The starting design was a 115-residue nanobody set against a subunit of the carbon-phosphorus lyase complex from Grimontia hollisae. All structures and binding effects described here were computed, and none was measured in a laboratory.

Target sequence: MSNITAGFDSPVHDAQQVFRKLMEAMSRPGKCVSLDHSTQFGTASSAATQVLLTLADNTTRLWLSRLFSADEALIENVRFHCASPVVAKKSQSAFALIKGDEPESLEGFSFGDEIYPDRSTTLILEVGGFDGGVALSFTGPGIKAPESLFVKGLNSSLLASLMAHRGAFPQGVDILLTAGNDVVAIPRSTELTLMSEEAACM

Starting nanobody: EVQLVESGGGLVQTGDSLRLSCAASGSDLSNMMFAWFRQAPGKQRELVARVFVLGGPVYADFAKVRFTISRDTAKQTVYLQMSSLRPEDTAVYYCAVFSASGDYWGQGTQVTVSS

Backbone model:
Amino acid sequence: MSNITAGFDSPVHDAQQVFRKLMEAMSRPGKCVSLDHSTQFGTASSAATQVLLTLADNTTRLWLSRLFSADEALIENVRFHCASPVVAKKSQSAFALIKGDEPESLEGFSFGDEIYPDRSTTLILEVGGFDGGVALSFTGPGIKAPESLFVKGLNSSLLASLMAHRGAFPQGVDILLTAGNDVVAIPRSTELTLMSEEAACM
Amino acid sequence: EVQLVESGGGLVQTGDSLRLSCAASGSDLSNMMFAWFRQAPGKQRELVARVFVLGGPVYADFAKVRFTISRDTAKQTVYLQMSSLRPEDTAVYYCAVFSASGDYWGQGTQVTVSS
Repeated sequence: MSNITAGFDSPVHDAQQVFRKLMEAMSRPGKCVSLDHSTQFGTASSAATQVLLTLADNTTRLWLSRLFSADEALIENVRFHCASPVVAKKSQSAFALIKGDEPESLEGFSFGDEIYPDRSTTLILEVGGFDGGVALSFTGPGIKAPESLFVKGLNSSLLASLMAHRGAFPQGVDILLTAGNDVVAIPRSTELTLMSEEAACM
Repeated sequence: EVQLVESGGGLVQTGDSLRLSCAASGSDLSNMMFAWFRQAPGKQRELVARVFVLGGPVYADFAKVRFTISRDTAKQTVYLQMSSLRPEDTAVYYCAVFSASGDYWGQGTQVTVSS
């Protein structure tokens, strides 16, 4: 029954290393950043696993999309290693782990408010990879020239929700795209534009 | 380069409240983690609370009921609101900022809680 996977080899050191990588990703939206550890909870990628190991604890509630909510190994390992409570309501979550090929929406997550904008949900959006699929252009603070990225395995409903999602700054949600060992950040201040595949390759 | 200046420490009585402030200066601080640590005499420095843009605030067990970390982005200032203070909260409290390129620490502010 119990499928407890090893967490970080050196929990304090490894979490600090991953944390620095996440700060880099947030400062360079659209850039692919590789996380260096190989641990994996259930069907979540190693990148998503490392994000949770680094950032989640017993004070941060986790919401799971349908496929992840059925993943017993994922849930057991999150509870064992992070002690993060799994919650049923999007609005109660500090983190959401979402399978990108599900027909899901950003509706219902906490966007923070003008006084406490950091009370927003952080979305961890598991995608199929960055070597094909839809082409997205990233612009905004921290981006010197438009950055482009291919994203595989993104359900059309969820993509539409991502494209429509803009809060009035400082409100909004921050998104981490994860696949394999890689993470790409979409901070709430970053604009996304859907590109033709031909334009992205130029 | 980030510079951190703590203020708000002092001598208080058991049960009192106190608000510590940490004014940060330097370049873009929006994607950095802010934290409060404390160090009692003869003990190791321990985390009190941290806040990062991802995932909201995180607290040590002793702090999560009585202390609140908050951030005023317009003033680039981080606060630690401490309530129901106890003698065991007596320590030097340090503000810290962690970034992709390095860690920055304030000089510390003394909090002393008398019985």

Residues are numbered sequentially along each chain, without an antibody numbering scheme. The nanobody's CDR2 loop lay on a largely hydrophobic patch, with F52, V53 and L54 together covering target F19, M23, M26 and L55. In CDR1, N31 met target M26 and M33 rested on target F19. In CDR3, A100 sat against target E24, while target R20 formed a hydrogen bond with the binder's S99 backbone and a salt bridge with its D103.

Each candidate was compared with its parent sequence, the best design up to that point. All mutations were in the binder.

## Candidate 1

The variant carrying N31->F, V51->I and G56->F had a predicted affinity about level with the parent sequence. F31 gave up a hydrogen bond to the target's M26 backbone but spread across M26, S27 and P187. I51, like the valine, only grazed target D118, while F56 reached target S93, A94, R119 and S120. The extra contact brought no clear benefit, and the mutations were dropped.

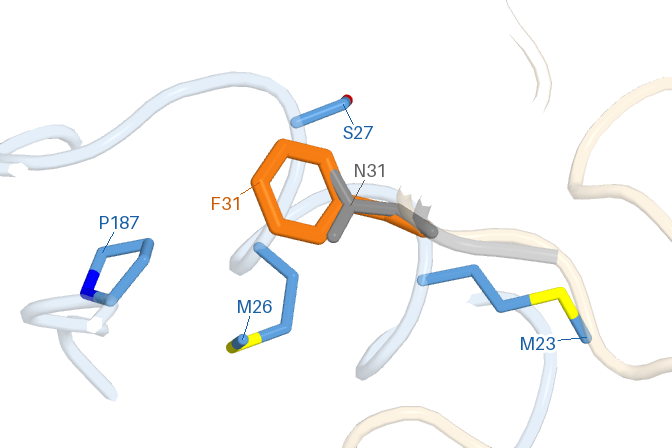
N31->F beside target M26, S27 and P187, with the old side chain in gray, the new one in orange and target residues in blue. Here and below, any dashes link polar atoms that lie close in one sampled model; the text counts only contacts that most of the models share.

## Candidate 2

V53->Y made predicted binding far weaker. The valine had rested on target M26, and with tyrosine the nanobody could not be placed reliably. The larger ring may have been hard to accommodate in this sequence, but there were no dependable contacts to confirm that.

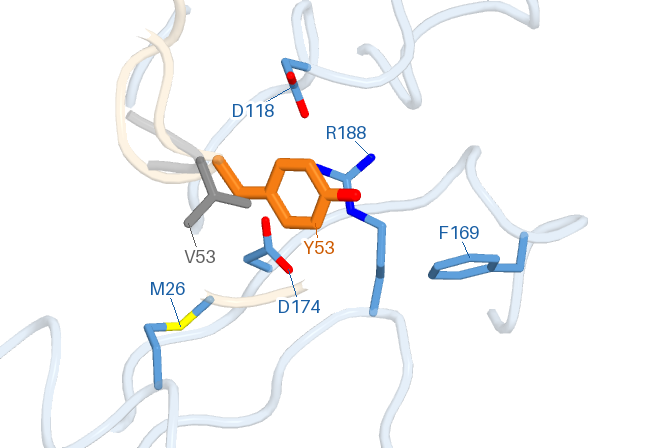
V53->Y near target M26, D174 and R188.

## Candidate 3

For N31->Y, M33->L and V53->Y together, the prediction was improved binding. Y31 traded the hydrogen bond to the target backbone for packing across target M26, S27 and P187, and L33 reached target M23 as well as F19. Y53 stayed on target M26 and hydrogen-bonded to D174 and R188, a natural role for a ring tipped with a hydroxyl. Elsewhere, binder R50 and F52 picked up target F19 and L22 respectively, while G55 lost a backbone hydrogen bond to target T122.

Since V53->Y alone had fared so poorly, its value apparently depended on one or both CDR1 mutations. All three were carried forward.

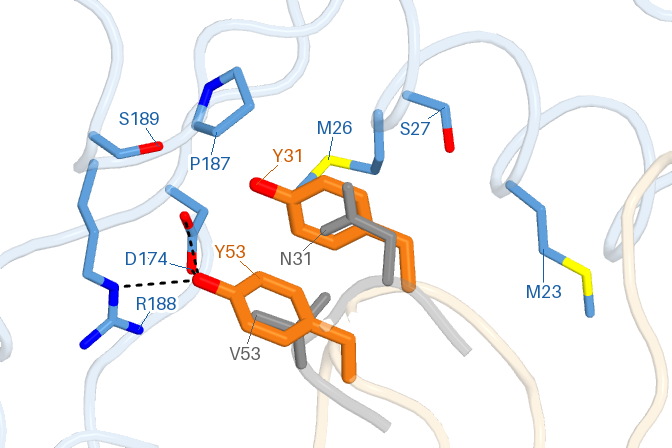
N31->Y and V53->Y with target M26, S27, D174, P187 and R188.

## Candidate 4

With Y31->P, S99->F and D103->F, predicted affinity sank far below the parent sequence, and no reliable pose emerged. Proline removed the ring that had covered target M26, S27 and P187, while the phenylalanines replaced the residues holding target R20, eliminating the charge needed for the salt bridge. Any of these changes could have been responsible.

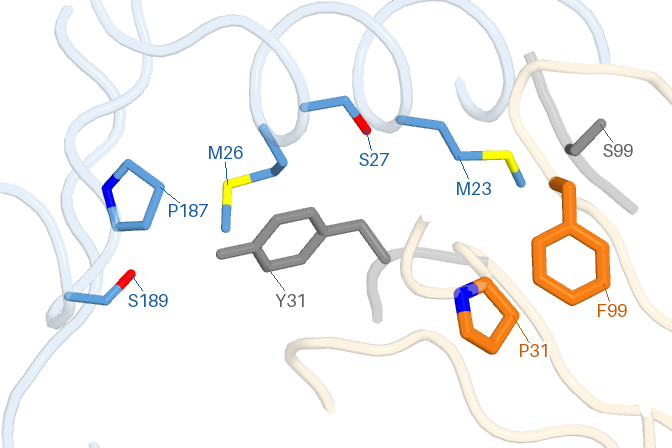
Y31->P and S99->F laid onto the parent's pose, with target M23, M26, S27 and P187.

## Candidate 5

G55->I made modelled binding far weaker and left the nanobody's placement uncertain. The glycine had only brushed target F95 and T122. A residue can matter despite little contact: this loop may need glycine's backbone freedom, or lack room for a branched side chain.

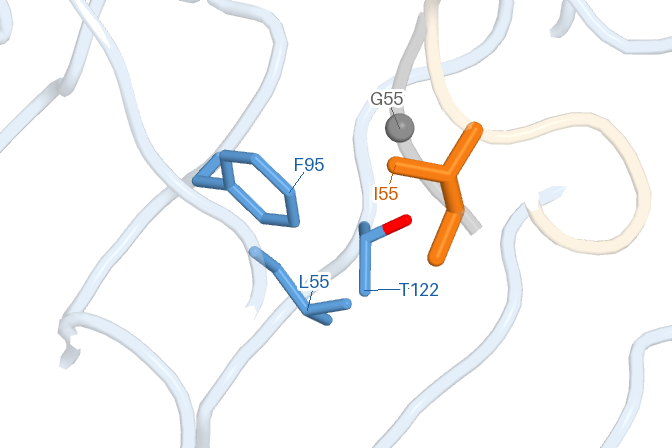
G55->I laid onto the parent's pose, near target L55, F95 and T122.

## Candidate 6

For F52->W, the computed result was stronger binding. Tryptophan kept the phenylalanine's contacts with target F19, L22, M23 and L55 and extended to M26. Its larger ring system probably filled this hydrophobic patch more completely. As the only mutation, it could take the credit, and W52 joined the parent sequence.

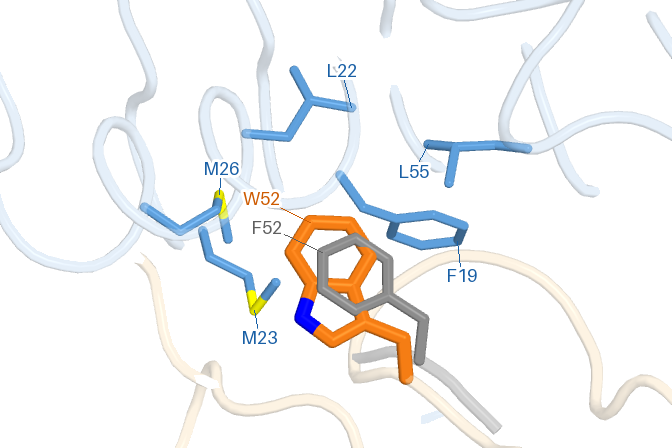
F52->W among target F19, L22, M23, M26 and L55.

## Candidate 7

The G102->D variant's predicted affinity stayed about level with the parent sequence. An acid near target R20 might suggest a salt bridge, but the aspartate only skimmed that arginine, as the glycine had. The parent kept G102.

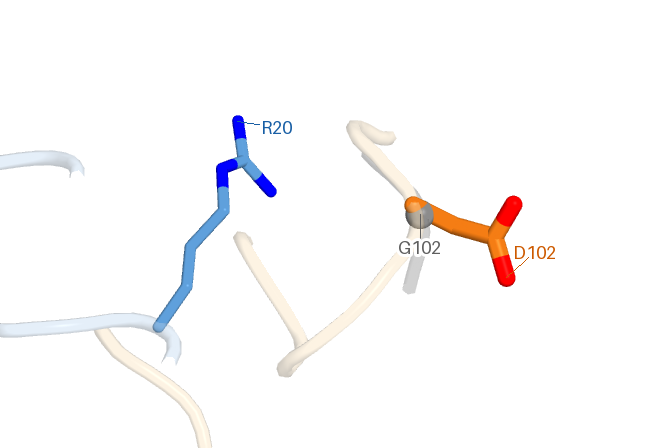
G102->D beside target R20.

## Candidate 8

Y31->K made predicted binding far weaker, with no trustworthy pose. Tyrosine had offered a broad surface to target M26, S27 and P187. A flexible, positively charged lysine probably suited that spot less well than the uncharged asparagine, phenylalanine and tyrosine seen there earlier.

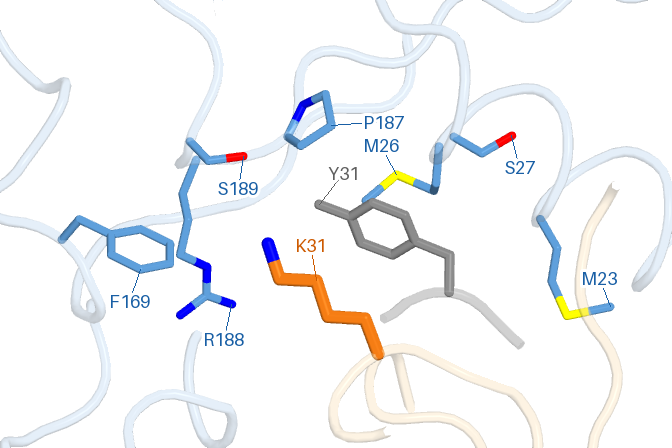
Y31->K near target M26, S27, P187 and R188.

## Candidate 9

For Y53->G, the prediction was a large loss of binding, and the complex had no dependable arrangement. Glycine could supply neither the ring that lay on target M26 and D174 nor the hydroxyl for bonding to D174 and R188. The tyrosine that had hurt the starting design now appeared to be an important support.

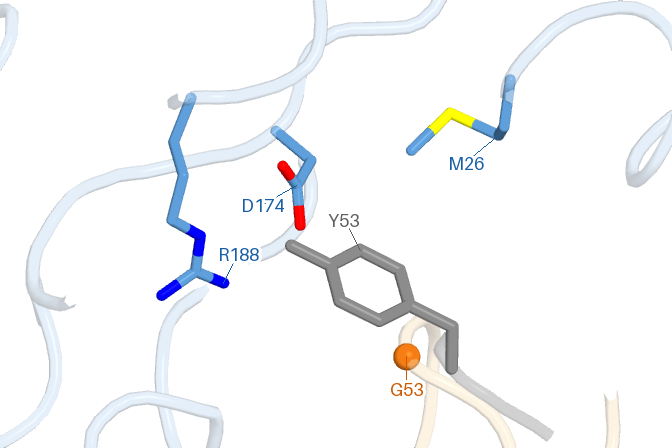
Y53->G with target M26, D174 and R188.

## Candidate 10

Combining Y31->L, Y53->H and G55->M sent predicted affinity far below the parent sequence. The variant shortened both tyrosines around target M26 and added bulk where glycine had lightly touched target L55 and F95. Without a reliable pose the causes could not be separated, though each position had already been sensitive to a single mutation.

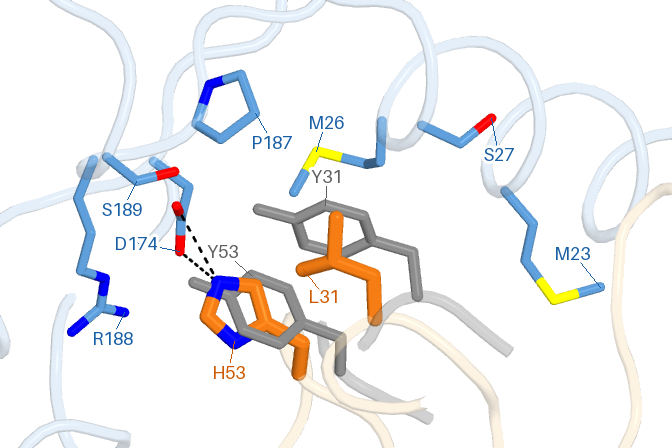
Y53->H and Y31->L near target M26, S27, D174, P187 and R188.

## Candidate 11

D28->G, Y53->V and V58->T made computed binding far weaker. Position 28 had no lasting target contact before or after, and position 58 still only grazed target D57. V53, however, scarcely reached target M26 and D174, and the hydrogen bonds to D174 and R188 were gone. Binder L33 also lost target M23, and R50 lost target F19. Removing the tyrosine was the likeliest cause, though it was not isolated here.

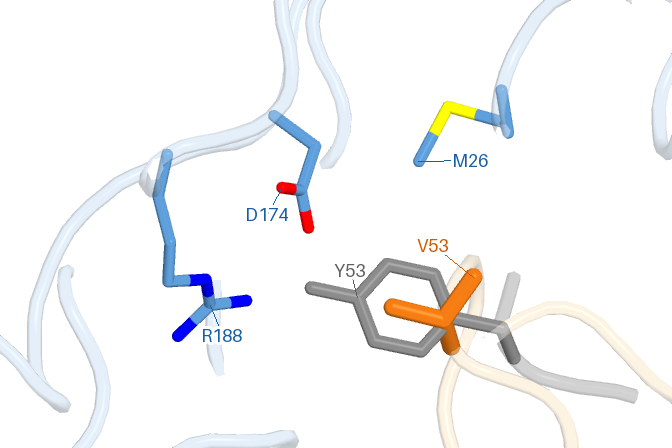
Y53->V beside target M26, D174 and R188.

## Candidate 12

For G56->D, the prediction was weaker binding. Aspartate settled against target T60, which glycine had only brushed, so the contacts alone did not explain the loss. One possibility is that the carboxylate was partly shielded from water without gaining a polar partner.

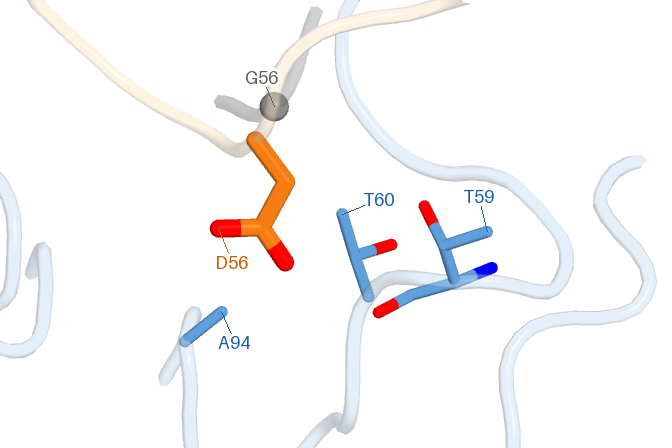
G56->D near target T59, T60 and A94.

## Candidate 13

With W52->F, G55->P and A100->I, expected affinity fell far below the parent sequence, and the binding pose was unresolved. The mutations undid the favorable tryptophan, put a rigid residue in place of a sensitive glycine and enlarged the side chain facing target E24. Earlier single mutations cast suspicion on the first two, while the effect of I100 remained unknown.

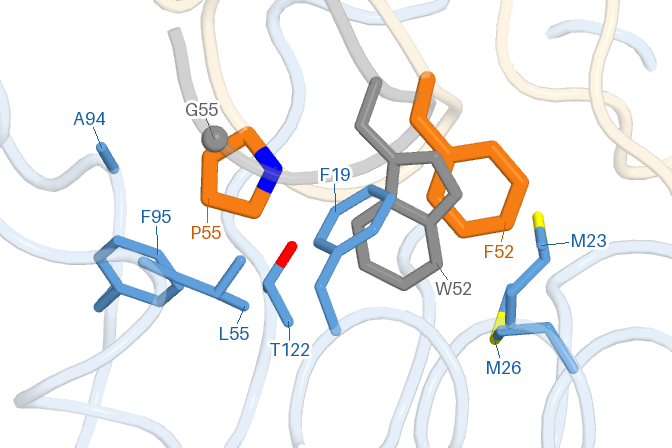
W52->F and G55->P with target F19, M23, M26, L55 and F95.

## Candidate 14

L54->T made predicted binding far weaker, leaving no convincing placement. Leucine had nestled among target M26, L55, T122, D174 and L176. Threonine is shorter and more polar, and probably could not fill the same space.

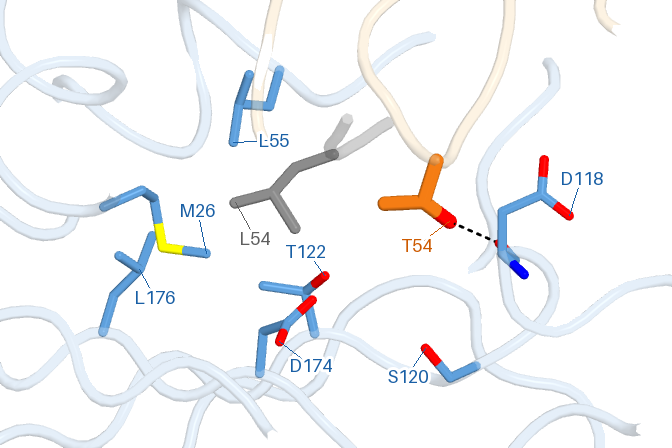
L54->T among target M26, L55, T122, D174 and L176.

## Candidate 15

For Y53->T, G56->E and S99->N, the computed outcome was much weaker binding, again without a reliable pose. Threonine was probably too short to reproduce tyrosine's bonds to target D174 and R188, and glutamate placed an acid where aspartate had been unfavorable. S99 had bonded to target R20 through its backbone, so the effect of changing its side chain was harder to judge.

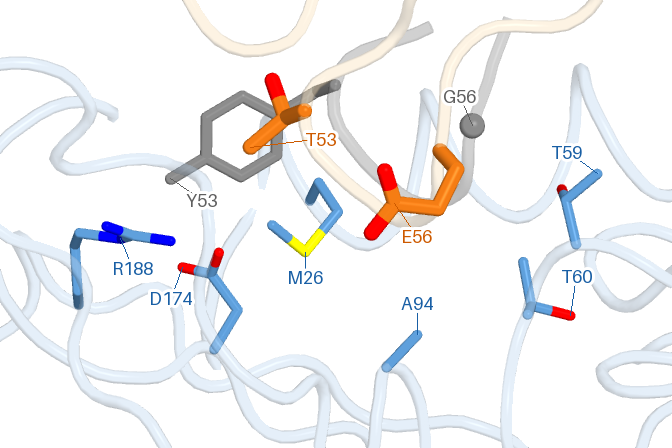
Y53->T and G56->E near target M26, T60, D174 and R188.

## Candidate 16

With V58->T, S101->D and G102->D, predicted affinity rose above the parent sequence. The mutated residues made only light contact: position 58 moved from target D57 to target T54, D101 newly grazed target R20, and position 102 continued to do so. Larger changes appeared elsewhere. Binder L47, in the framework, settled on target V12, and binder R50 hydrogen-bonded to target Q16 and the V12 backbone, while Y31 lost target P187.

Added negative charge near the target's arginine may have helped adjust how the nanobody sat. G102->D alone had made little difference, however, and no single mutation could be credited. All three were carried forward.

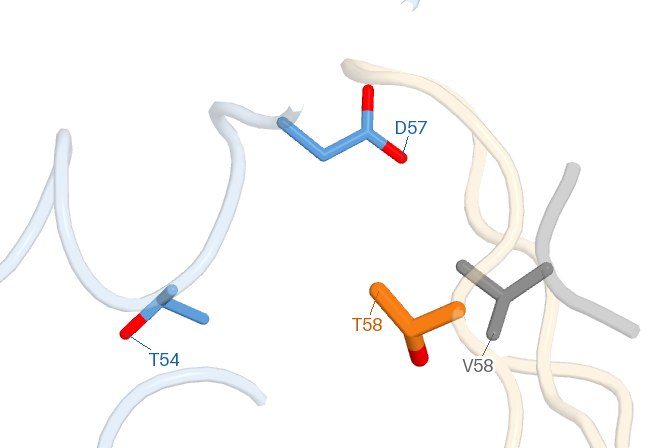
V58->T beside target T54 and D57.

## Candidate 17

L29->V, L33->E and Y53->P made modelled binding far weaker. Position 29 stayed out of the interface. E33 kept target F19 but lost M23, bringing a charge to a hydrophobic surface, and P53 lacked the bonds to target D174 and R188. The nanobody shifted, with S70 and T73 meeting target Y116 and F169, while L47 and R50 let go of target V12 and Q16. The new contacts evidently did not make up for the losses.

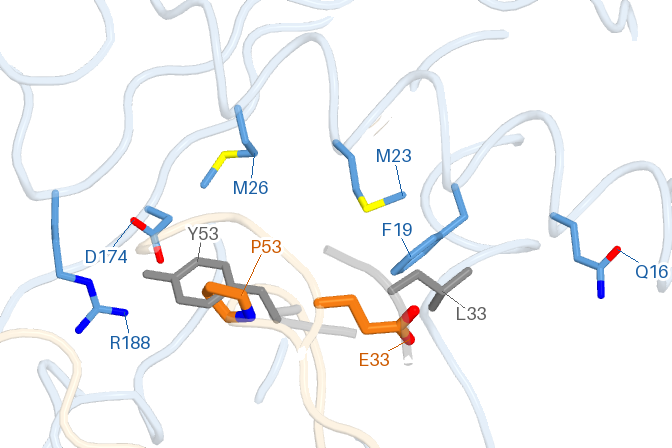
Y53->P and L33->E with target F19, M23, M26, D174 and R188.

## Candidate 18

For Y53->V, F98->M and D102->G, the prediction was far weaker binding. M98 lay against target F19, R20 and M23, where phenylalanine had made only glancing contact, and position 102 still skimmed target R20. Binder Y31 regained target P187 and bonded to S189. Against those gains, V53 lost the hydrogen bonds to target D174 and R188, L33 left target M23, and L47 and R50 left target V12. The result fit the earlier losses on replacing Y53, though the other mutations may have contributed.

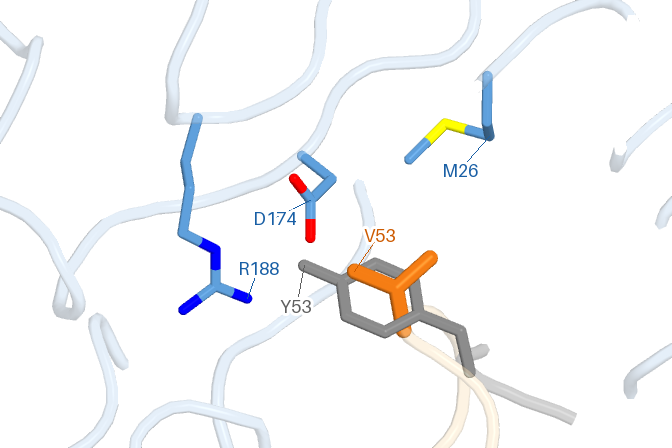
Y53->V near target M26, D174 and R188.

## What the target wants

Candidate 16 was the best design overall, with a confidently modelled interface and far better predicted binding than the start. It carried N31->Y, M33->L, F52->W, V53->Y, V58->T, S101->D and G102->D.

Final nanobody: EVQLVESGGGLVQTGDSLRLSCAASGSDLSYMLFAWFRQAPGKQRELVARVWYLGGPTYADFAKVRFTISRDTAKQTVYLQMSSLRPEDTAVYYCAVFSADDDYWGQGTQVTVSS

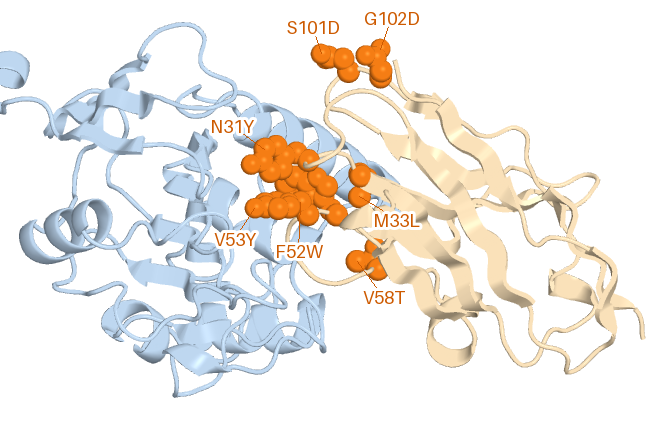
The whole final complex, with the target in pale blue, the binder in pale orange and side chains that differ from the start as orange spheres.

The predictions favored a hydrophobic center over target F19, L22, M23, M26 and L55. In the binder, that meant tryptophan at 52, supported by leucines at 33 and 54. Beside it, they favored an uncharged ring at 31 on target M26 and a tyrosine at 53 bonding to target D174 and R188, although that tyrosine helped only in designs that also had Y31 and L33.

Around this center, the preferred design held target R20 with D103 and the S99 backbone, with further acids nearby at 101 and 102. It also reached target V12 and Q16 through a hydrophobic L47 and a hydrogen-bonding R50.

The predictions argued against replacing Y53 once it was established, a small polar residue at 54, lysine at 31, an acid at 56, and giving up glycine at 55. Extra contact at the rim did not reliably help, and the clearest predicted gain from a single mutation came from covering the central hydrophobic patch more fully.